# Fitting a helical minibinder to a GH3 family protein

A surface that mixes charged and nonpolar groups sets a binder two tasks: to cover the greasy patches closely, and to replace the water it strips from polar groups with suitable partners. The site studied here, on a GH3 family domain-containing protein from *Streptomyces melanogenes*, posed this problem for an 88-residue minibinder.

Target sequence: LSNTAGERLRDAHVLRALTTALAGGGLELRNTACRVRRDGRGTPAYEFALAPHTPWTDDETDRFLGRLDRALGDESPGYRRARAERRLGAPTALRLPADAFARDWQESVAGGIRPTQVKDRLFRQDPAQWRRLTGRTPE

Starting binder: DEEEEEEEELLLKRLQYLNNLKGISEYLIKQIGKKKNPKLKKEAEAIFKNFYKQFYEAVKQGKSSKEVEKLEQEFEKVLLIVAKKINQ

The predicted pose of the binder on its target:
């Protein structure tokens, strides 16, 4: 369960919303994870790390995010309300190489960490985990 | 009815996790190819293909999330073994 602004998103809500948004564009995704970005600019927003099988264009990405935002609202009335009341911003994306998640897994294993846990697979709020996966410094 | 919804949610999470494990397995095959170890590559491909078949059959048969979780745990163990062998 992820709940920053009353959205109360469960893994299943997000997974179904992702499925809907992908189908709407005929897009394929190898893996994804998300977190709530709070970079000190006020309104928090979900940030999705996306590892597509083949690179997406900017237009494909923007349209996917629009469909995802709508689908999340359809899955969760709290998300819809939080968006309408501007307690959450629109979702954003970081596009990663297709192998990013597998590379992250292998590096974790080499470091002696058990890299795969069910509850940490989709929602990844820990800054160190996010940085290892994405190469980006979370704020 | 609420039990059925909870079971469906757990299974959905399990299937997403299984897809992640499949991605890892494909990555490991690529890494083995880079190490030029065709024997390990053939062995890993055969083992992974067998797990893909088991997962497909489990989903088709409507297995519970707990039954699928057992397959996940077995596959994860095999992935760890293969990952260690790549670096030997």
């Amino acid at each position: 369960l992820s709940n920053t602004a009353g959205e109360r998103l469960r893994d299943a809500h997000v997974l179904r919303a992702l499925t809907t948004a992908l189908a709407g564009g005929g897009l394929e995704l190898r893996n994804t994870a998300c977190r709530v970005r709070r970079d000190g600019r006020g309104t928090p927003a979900y940030e999705f790390a996306l590892a597509p099988h083949t690179p997406w264009t900017d237009d494909e990405t923007d349209r996917f995010l629009g469909r995802l935002d709508r689908a999340l609202g359809d899955e969760s009335p709290g998300y819809r309300r939080a968006r309408a009341e501007r307690r959450l911003g629109a979702p954003t994306a970081l596009r990663l190489p297709a192998d990013a998640f597998a590379r992250d897994w292998q590096e974790s294993v080499a470091g002696g960490i058990r890299p795969t846990q069910v509850k940490d697979r989709l929602f990844r709020q820990d800054p160190a985990q996010w940085r290892r996966l994405t190469g980006r410094t979370p704020e | 009815d609420e039990e059925e919804e909870e079971e469906e949610e757990l299974l959905l999470k399990r299937l997403q996790y299984l897809n992640n494990l499949k991605g890892i397995s494909e990555y490991l095959i690529k890494q083995i190819g880079k190490k030029k170890n065709p024997k390990l590559k053939k062995e890993a491909e055969a083992i992974f293909k067998n797990f893909y078949k088991q997962f497909y059959e489990a989903v088709k048969q409507g297995k519970s999330s707990k039954e699928v979780e057992k397959l996940e745990q077995e596959f994860e163990k095999v992935l760890l073994i293969v990952a260690k062998k790549i670096n030997q």

All structures were computed, so every effect on binding is a prediction rather than a measurement.

Initially, the binder's first helix ran from target A12 past the strand bearing R30 and N31 to the helix bearing W105, where the binder's third helix joined it. Each step made one or two swaps in the parent sequence, the best design up to that point.

## 1. I24->V and L80->I

The design carrying I24->V in the first helix and L80->I in the third was predicted to bind far more tightly than the start. Binder V24 kept the contacts with target A102 and W105, while I80 still lay against target W105 and V109 and also reached P115. Binder Y17 and L21 newly engaged W105 as well.

Both swaps preserved nonpolar character while changing shape, which may have seated the helices better around the tryptophan. Neither could be credited alone, and both entered the parent sequence.

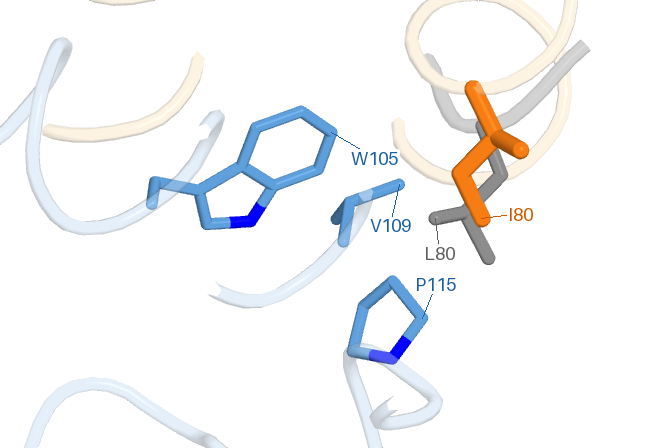
The L80->I swap beside target W105, V109 and P115, with the old side chain gray, the new one orange and target residues blue. These views use one predicted model apiece and draw its polar contacts as dashes; the description keeps to bonds found in a majority of the models.

## 2. E9->H and Y17->W

Combining E9->H and Y17->W in the first helix gave a design that underperformed badly in silico. Binder E9 had lain against target R10, D11 and A12, hydrogen-bonding to the backbone there; histidine touched only A12. Binder W17 rested on target V118 and K119 but lacked the tyrosine's hydrogen bond to W105.

Hydrogen bonds to target R30 and N31 also disappeared, suggesting a wider disturbance along the helix. Either swap could have been responsible, and both were dropped.

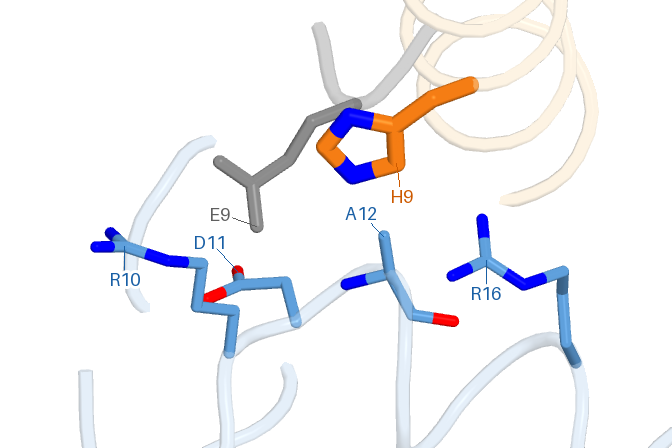
The E9->H swap with target R10, D11, A12 and R16.

## 3. A83->L

With A83->L in the third helix, the binder was predicted to bind more weakly. Alanine had only grazed target Q106, whereas leucine lay against W105, Q106 and V109. However, binder Q16 and N20 lost contacts with target N31, and binder Y17 lost its hydrogen bond to W105. Leucine's shape may have gained local contact at the expense of the fit elsewhere. Alanine stayed.

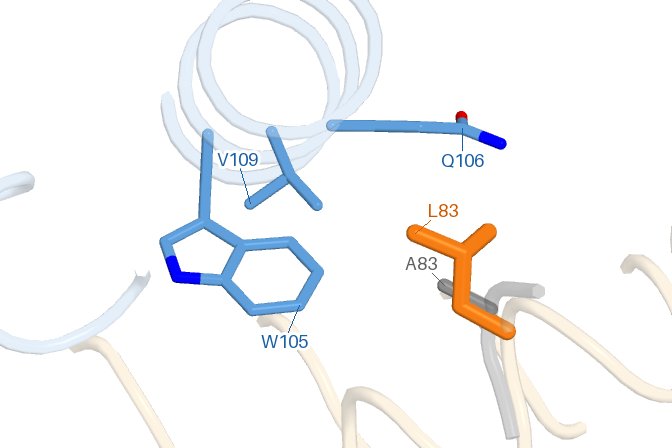
The A83->L swap with target W105, Q106 and V109.

## 4. Q16->Y

The single swap Q16->Y, in the first helix, outperformed the parent sequence in silico. Glutamine had touched target L15 and hydrogen-bonded to N31 and the T32 backbone. Tyrosine gave up the N31 bond, kept the others, and added packing against target L122 and a hydrogen bond to the R121 backbone.

A ring tipped with a hydroxyl plausibly suited this mix of leucines and exposed backbone. The binder also shifted, bringing its Y17 against target R121 and its E72 against T116, so the gain may have extended beyond one side chain. Y16 was carried forward.

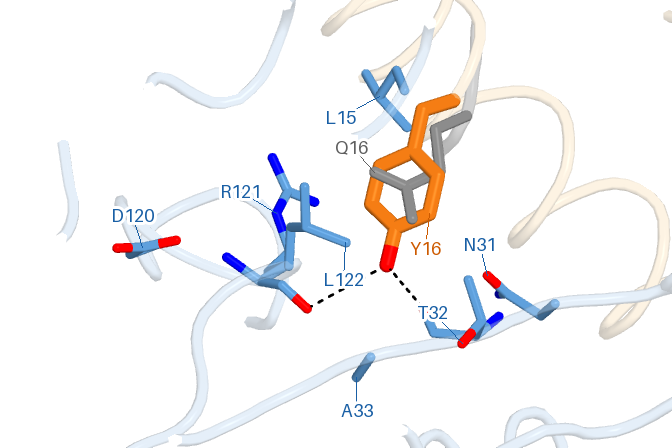
The Q16->Y swap among target L15, N31, T32, R121 and L122.

## 5. Y17->D

Making Y17->D in the first helix left predicted binding essentially unchanged. Tyrosine had hydrogen-bonded to the backbone of target K119 and leaned on R121. Aspartate lost that bond but formed a salt bridge with R121. Charged groups are costly to remove from water, which may explain why the pairing brought no net gain. The swap was not kept.

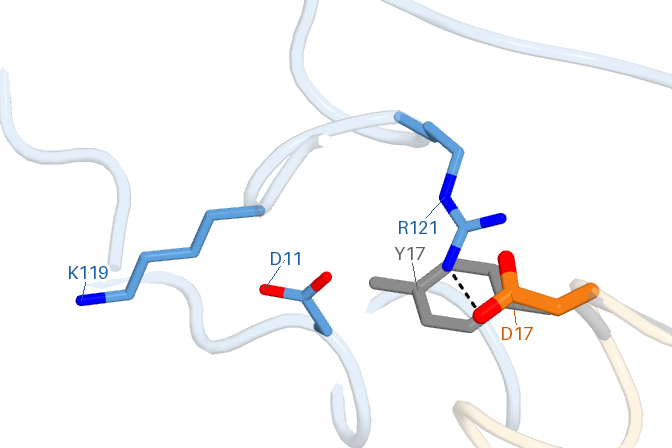
The Y17->D swap near target K119 and R121.

## 6. L12->T and Y17->E

The first-helix pair L12->T and Y17->E performed on a par with the parent sequence in silico. Binder L12 had covered target A12 and R16, while the smaller threonine touched L15 instead. Binder E17, like aspartate before it, traded the backbone bond at target K119 for a salt bridge with R121. Neither original side chain seemed indispensable, but the parent sequence stood.

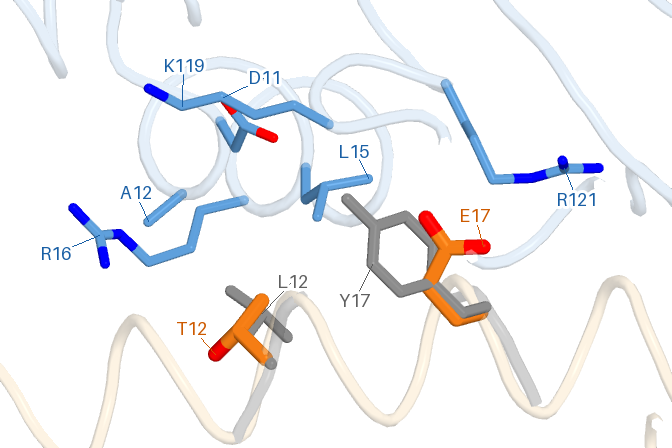
The L12->T and Y17->E swaps with target A12, L15, R16, K119 and R121.

## 7. E3->R

The charge reversal E3->R made no appreciable difference to predicted binding. This position lay in the loop at the binder's N-terminus, and neither side chain made lasting contact with the target. Its charge presumably faced only solvent, and the swap was set aside.

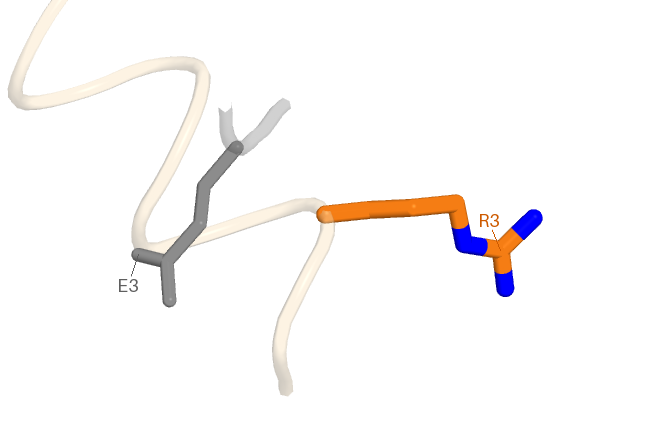
The E3->R swap, with the old binder overlaid on the new pose and no target residue near enough to draw.

## 8. E9->Y and K30->N

Weaker binding was predicted when E9->Y and K30->N were made together in the first helix. In the parent sequence, binder E9 formed salt bridges with target R10 and R16. Tyrosine lost these, although it touched A12 and hydrogen-bonded to D11. Binder K30 had merely brushed target D99, and asparagine made no lasting contact.

Removing an acid from between arginines was the likelier cause, echoing step 2, though neither step isolated it. Both swaps were rejected.

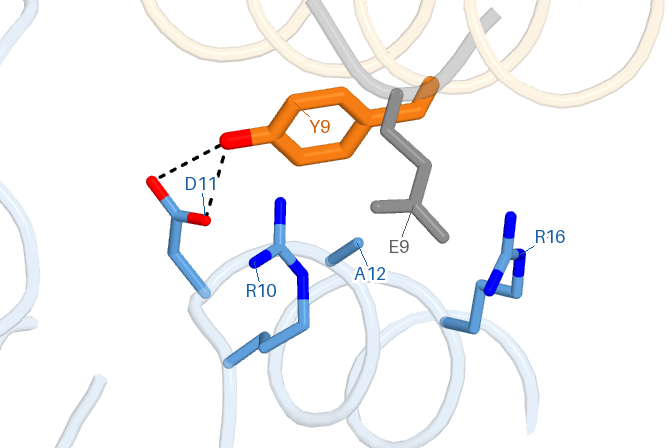
The E9->Y swap with target R10, D11, A12 and R16.

## 9. L28->N

The L28->N variant, altered in the first helix, underperformed in silico. Leucine had made only glancing contact with target W105 and Q106, and asparagine added a hydrogen bond to Q106. Farther away, binder Y16 and Y17 lost their contacts with target R121. Asparagine is a poorer helix former and less suited to nonpolar surroundings, so leucine may have been supporting the binder's own structure. L28 was retained.

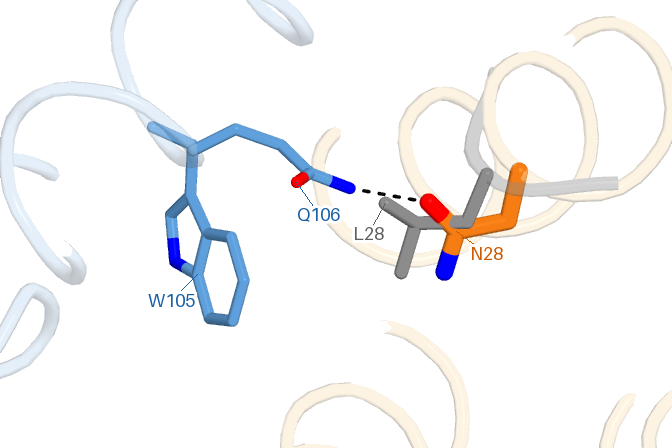
The L28->N swap beside target W105 and Q106.

## 10. E9->D and Y17->E

Predicted binding held level with E9->D and Y17->E, both in the first helix. The shorter acid at binder position 9 lost the salt bridge to target R10 but kept the one to R16, along with contact at A12. Binder E17 again paired with target R121. Set against steps 2 and 8, this suggested that negative charge at position 9 mattered more than length. Neither swap was adopted.

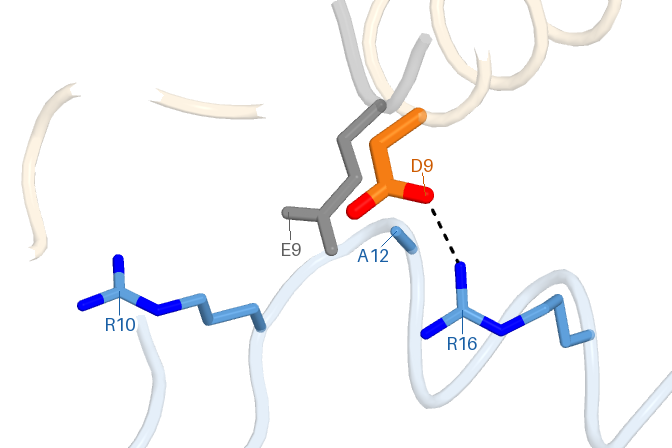
The E9->D swap with target R10, A12 and R16.

## 11. K13->N and A83->I

A design with K13->N in the first helix and A83->I in the third matched the parent sequence in silico. Binder N13 touched target D11, as lysine had, and added a hydrogen bond. Binder I83 extended alanine's contact with target W105 to Q106.

Unlike leucine in step 3, isoleucine brought no evident penalty, so bulk alone was an inadequate explanation there, although the background and accompanying swap differed. The parent sequence remained.

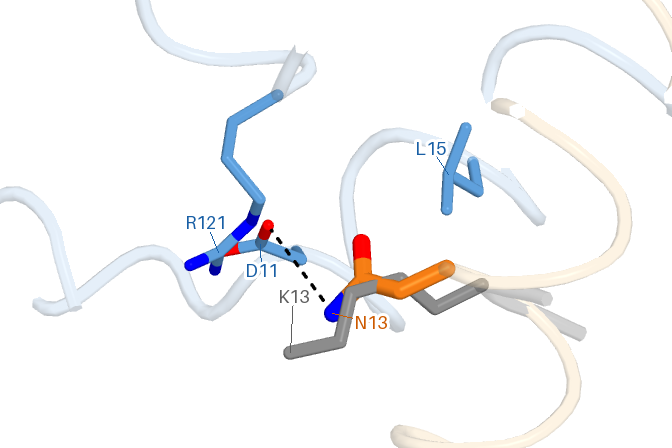
The K13->N swap with target D11, L15 and R121.

## 12. K30->E and L79->Y

Together, K30->E in the first helix and L79->Y in the third were predicted to weaken binding. Binder E30 gained a salt bridge with target R30, and Y79 kept leucine's contact with target W105 while hydrogen-bonding to Q106. Yet the binder moved, and its Y17 and N20 lost packing against target R121 and N31, respectively. Attractive local contacts may have cost the overall fit, through either swap. Neither was kept.

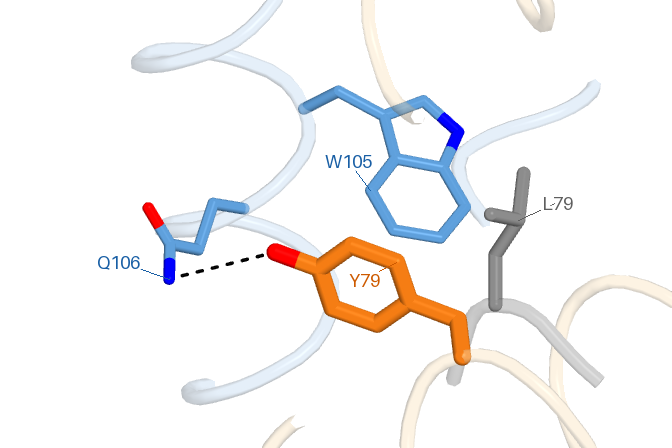
The L79->Y swap beside target W105 and Q106.

## 13. D1->Q

At the binder's N-terminus, D1->Q had a negligible effect on predicted binding. The backbone of D1 had hydrogen-bonded to target R8, whereas Q1 made no persistent contact. A bond at a mobile chain end was probably worth little. D1 stayed.

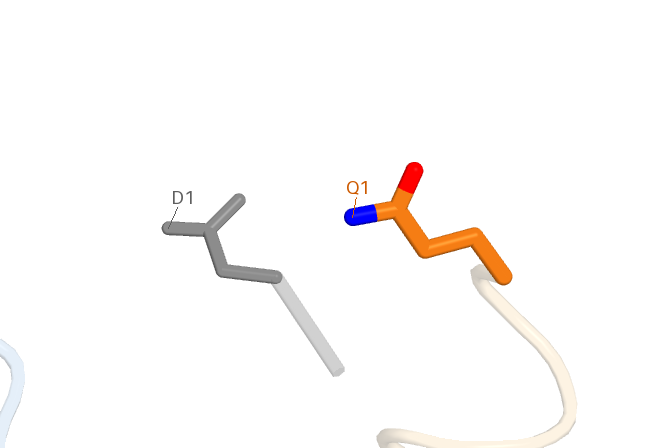
The D1->Q swap, with the old binder overlaid on the new pose and no target residue within drawing range.

## 14. Y17->A and Y27->F

Trimming the first helix by Y17->A and Y27->F neither helped nor hurt in silico. Binder A17 lost the tyrosine's contacts with target K119 and R121. Binder F27 could not hydrogen-bond to target Q106, but its ring still lay across D99, A102, R103 and Q106. The side chain at 17 and the hydroxyl at 27 thus appeared dispensable. The swaps were not carried forward.

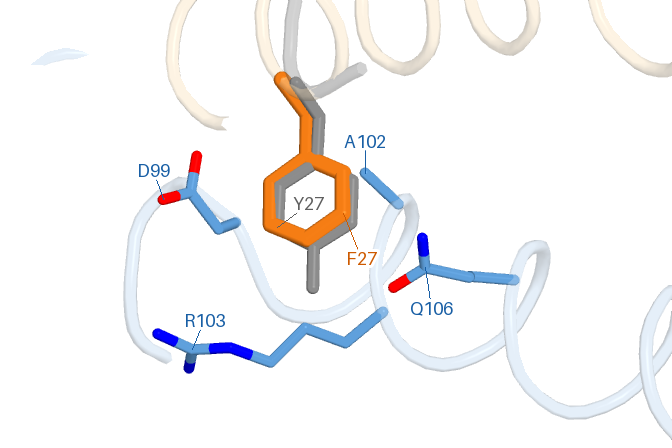
The Y27->F swap with target D99, A102, R103 and Q106.

## 15. Y16->K and N20->S

The first-helix swaps Y16->K and N20->S gave about the same predicted binding as the parent sequence. The binder shifted, and its K16 left target L122 and R121 but kept L15 and the T32 backbone, adding a hydrogen bond to N31 and a salt bridge with D120. Binder S20 touched target D120, where asparagine had bonded to N31.

Lysine, with its long nonpolar stem and polar tip, apparently offered another way to occupy this region, at least alongside serine. The parent sequence was unchanged.

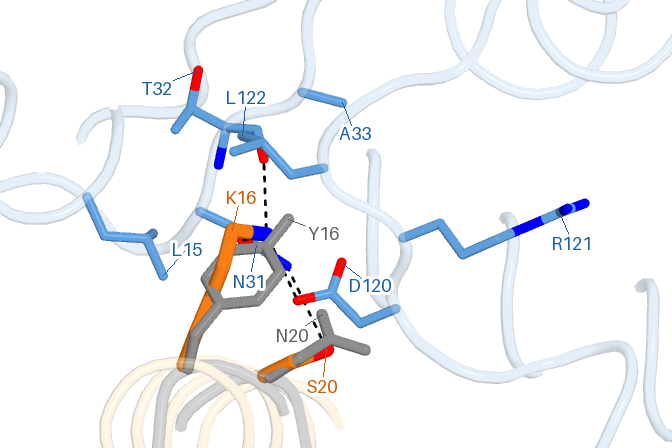
The Y16->K and N20->S swaps among target L15, N31, T32, D120, R121 and L122.

## 16. E9->D and K13->V

No clear change in predicted binding followed E9->D and K13->V in the first helix. Binder D9 again kept the salt bridge with target R16 while losing that with R10. Binder V13 preserved lysine's contact with target D11 and added L15. As in step 11, position 13 did not seem to need a positive charge. Neither swap was retained.

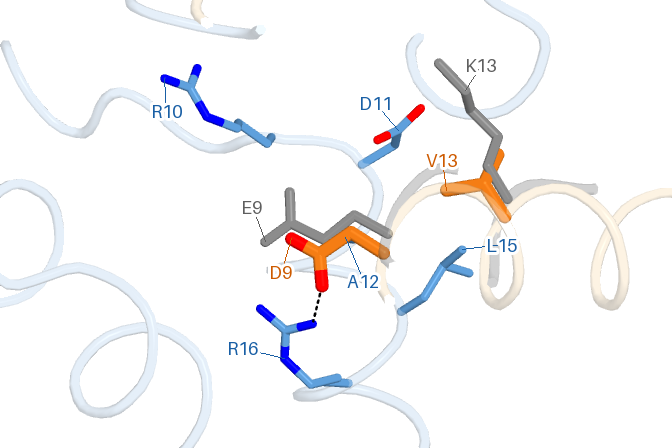
The E9->D and K13->V swaps with target R10, D11, A12, L15 and R16.

## 17. L12->N and I80->T

With L12->N in the first helix and I80->T in the third, the design was predicted to bind much more weakly. Binder N12 lost leucine's packing on target A12 and R16 and only skimmed L15. Binder T80 scarcely reached target W105 and V109, and binder E76 lost its hydrogen bond to W105.

Since position 12 had tolerated threonine in step 6, suspicion fell mainly on the smaller, more polar residue at 80, though asparagine may have contributed. Both swaps were discarded.

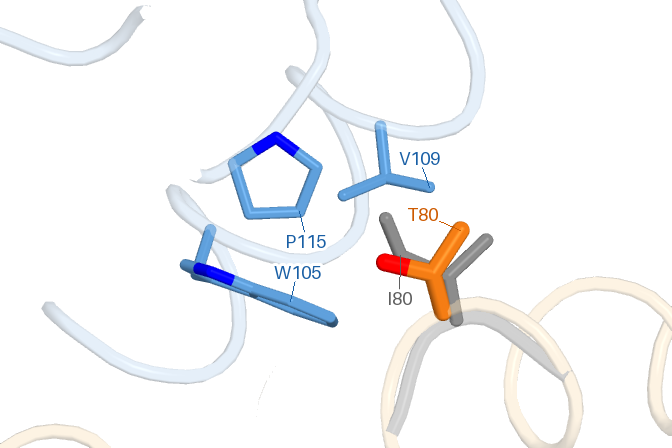
The I80->T swap with target W105, V109 and P115.

## What the predictions favored

The best design was that of step 4, carrying Q16->Y, I24->V and L80->I. It was predicted to bind far more tightly than the start, with a confidently modelled interface.

Final binder: DEEEEEEEELLLKRLYYLNNLKGVSEYLIKQIGKKKNPKLKKEAEAIFKNFYKQFYEAVKQGKSSKEVEKLEQEFEKVLIIVAKKINQ

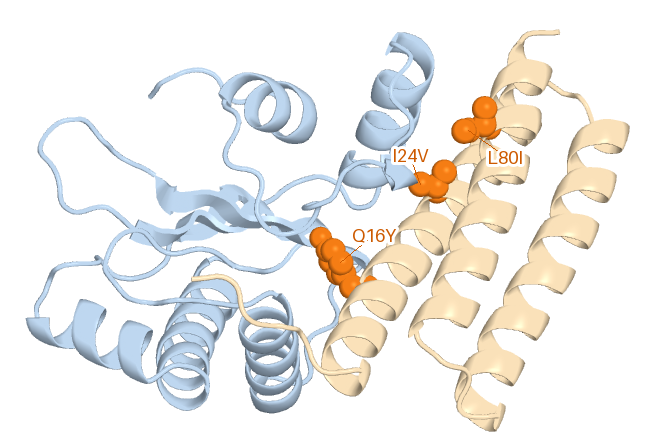
The final complex, with the target pale blue, the binder pale orange and side chains that differ from the start as orange spheres.

The predictions favored close nonpolar cover for target W105 and its neighbors, supplied by binder V24, L79, I80 and A83, with the branched pair at 24 and 80 preferred. Binder E76 added hydrogen bonds to target W105 and T116, though it was never varied. An aromatic ring at binder 27 lay over target A102 and R103, with or without a hydroxyl.

At binder 16, they favored a long side chain able to touch target L15 and bond to nearby backbone: tyrosine, or lysine alongside S20. At binder 9, they favored an acid facing target R16. Binder positions 1, 3, 13 and 17 accepted varied chemistry without gain.

Leucine at binder 83 and asparagine at 28 were disfavored on their own. Threonine at 80, tyrosine at 79, tryptophan at 17, asparagine at 12, and loss of the acid at 9 or the lysine at 30 were suspect, but appeared only in pairs. Extra salt bridges and hydrogen bonds were no reliable guide when they came at the cost of the existing fit.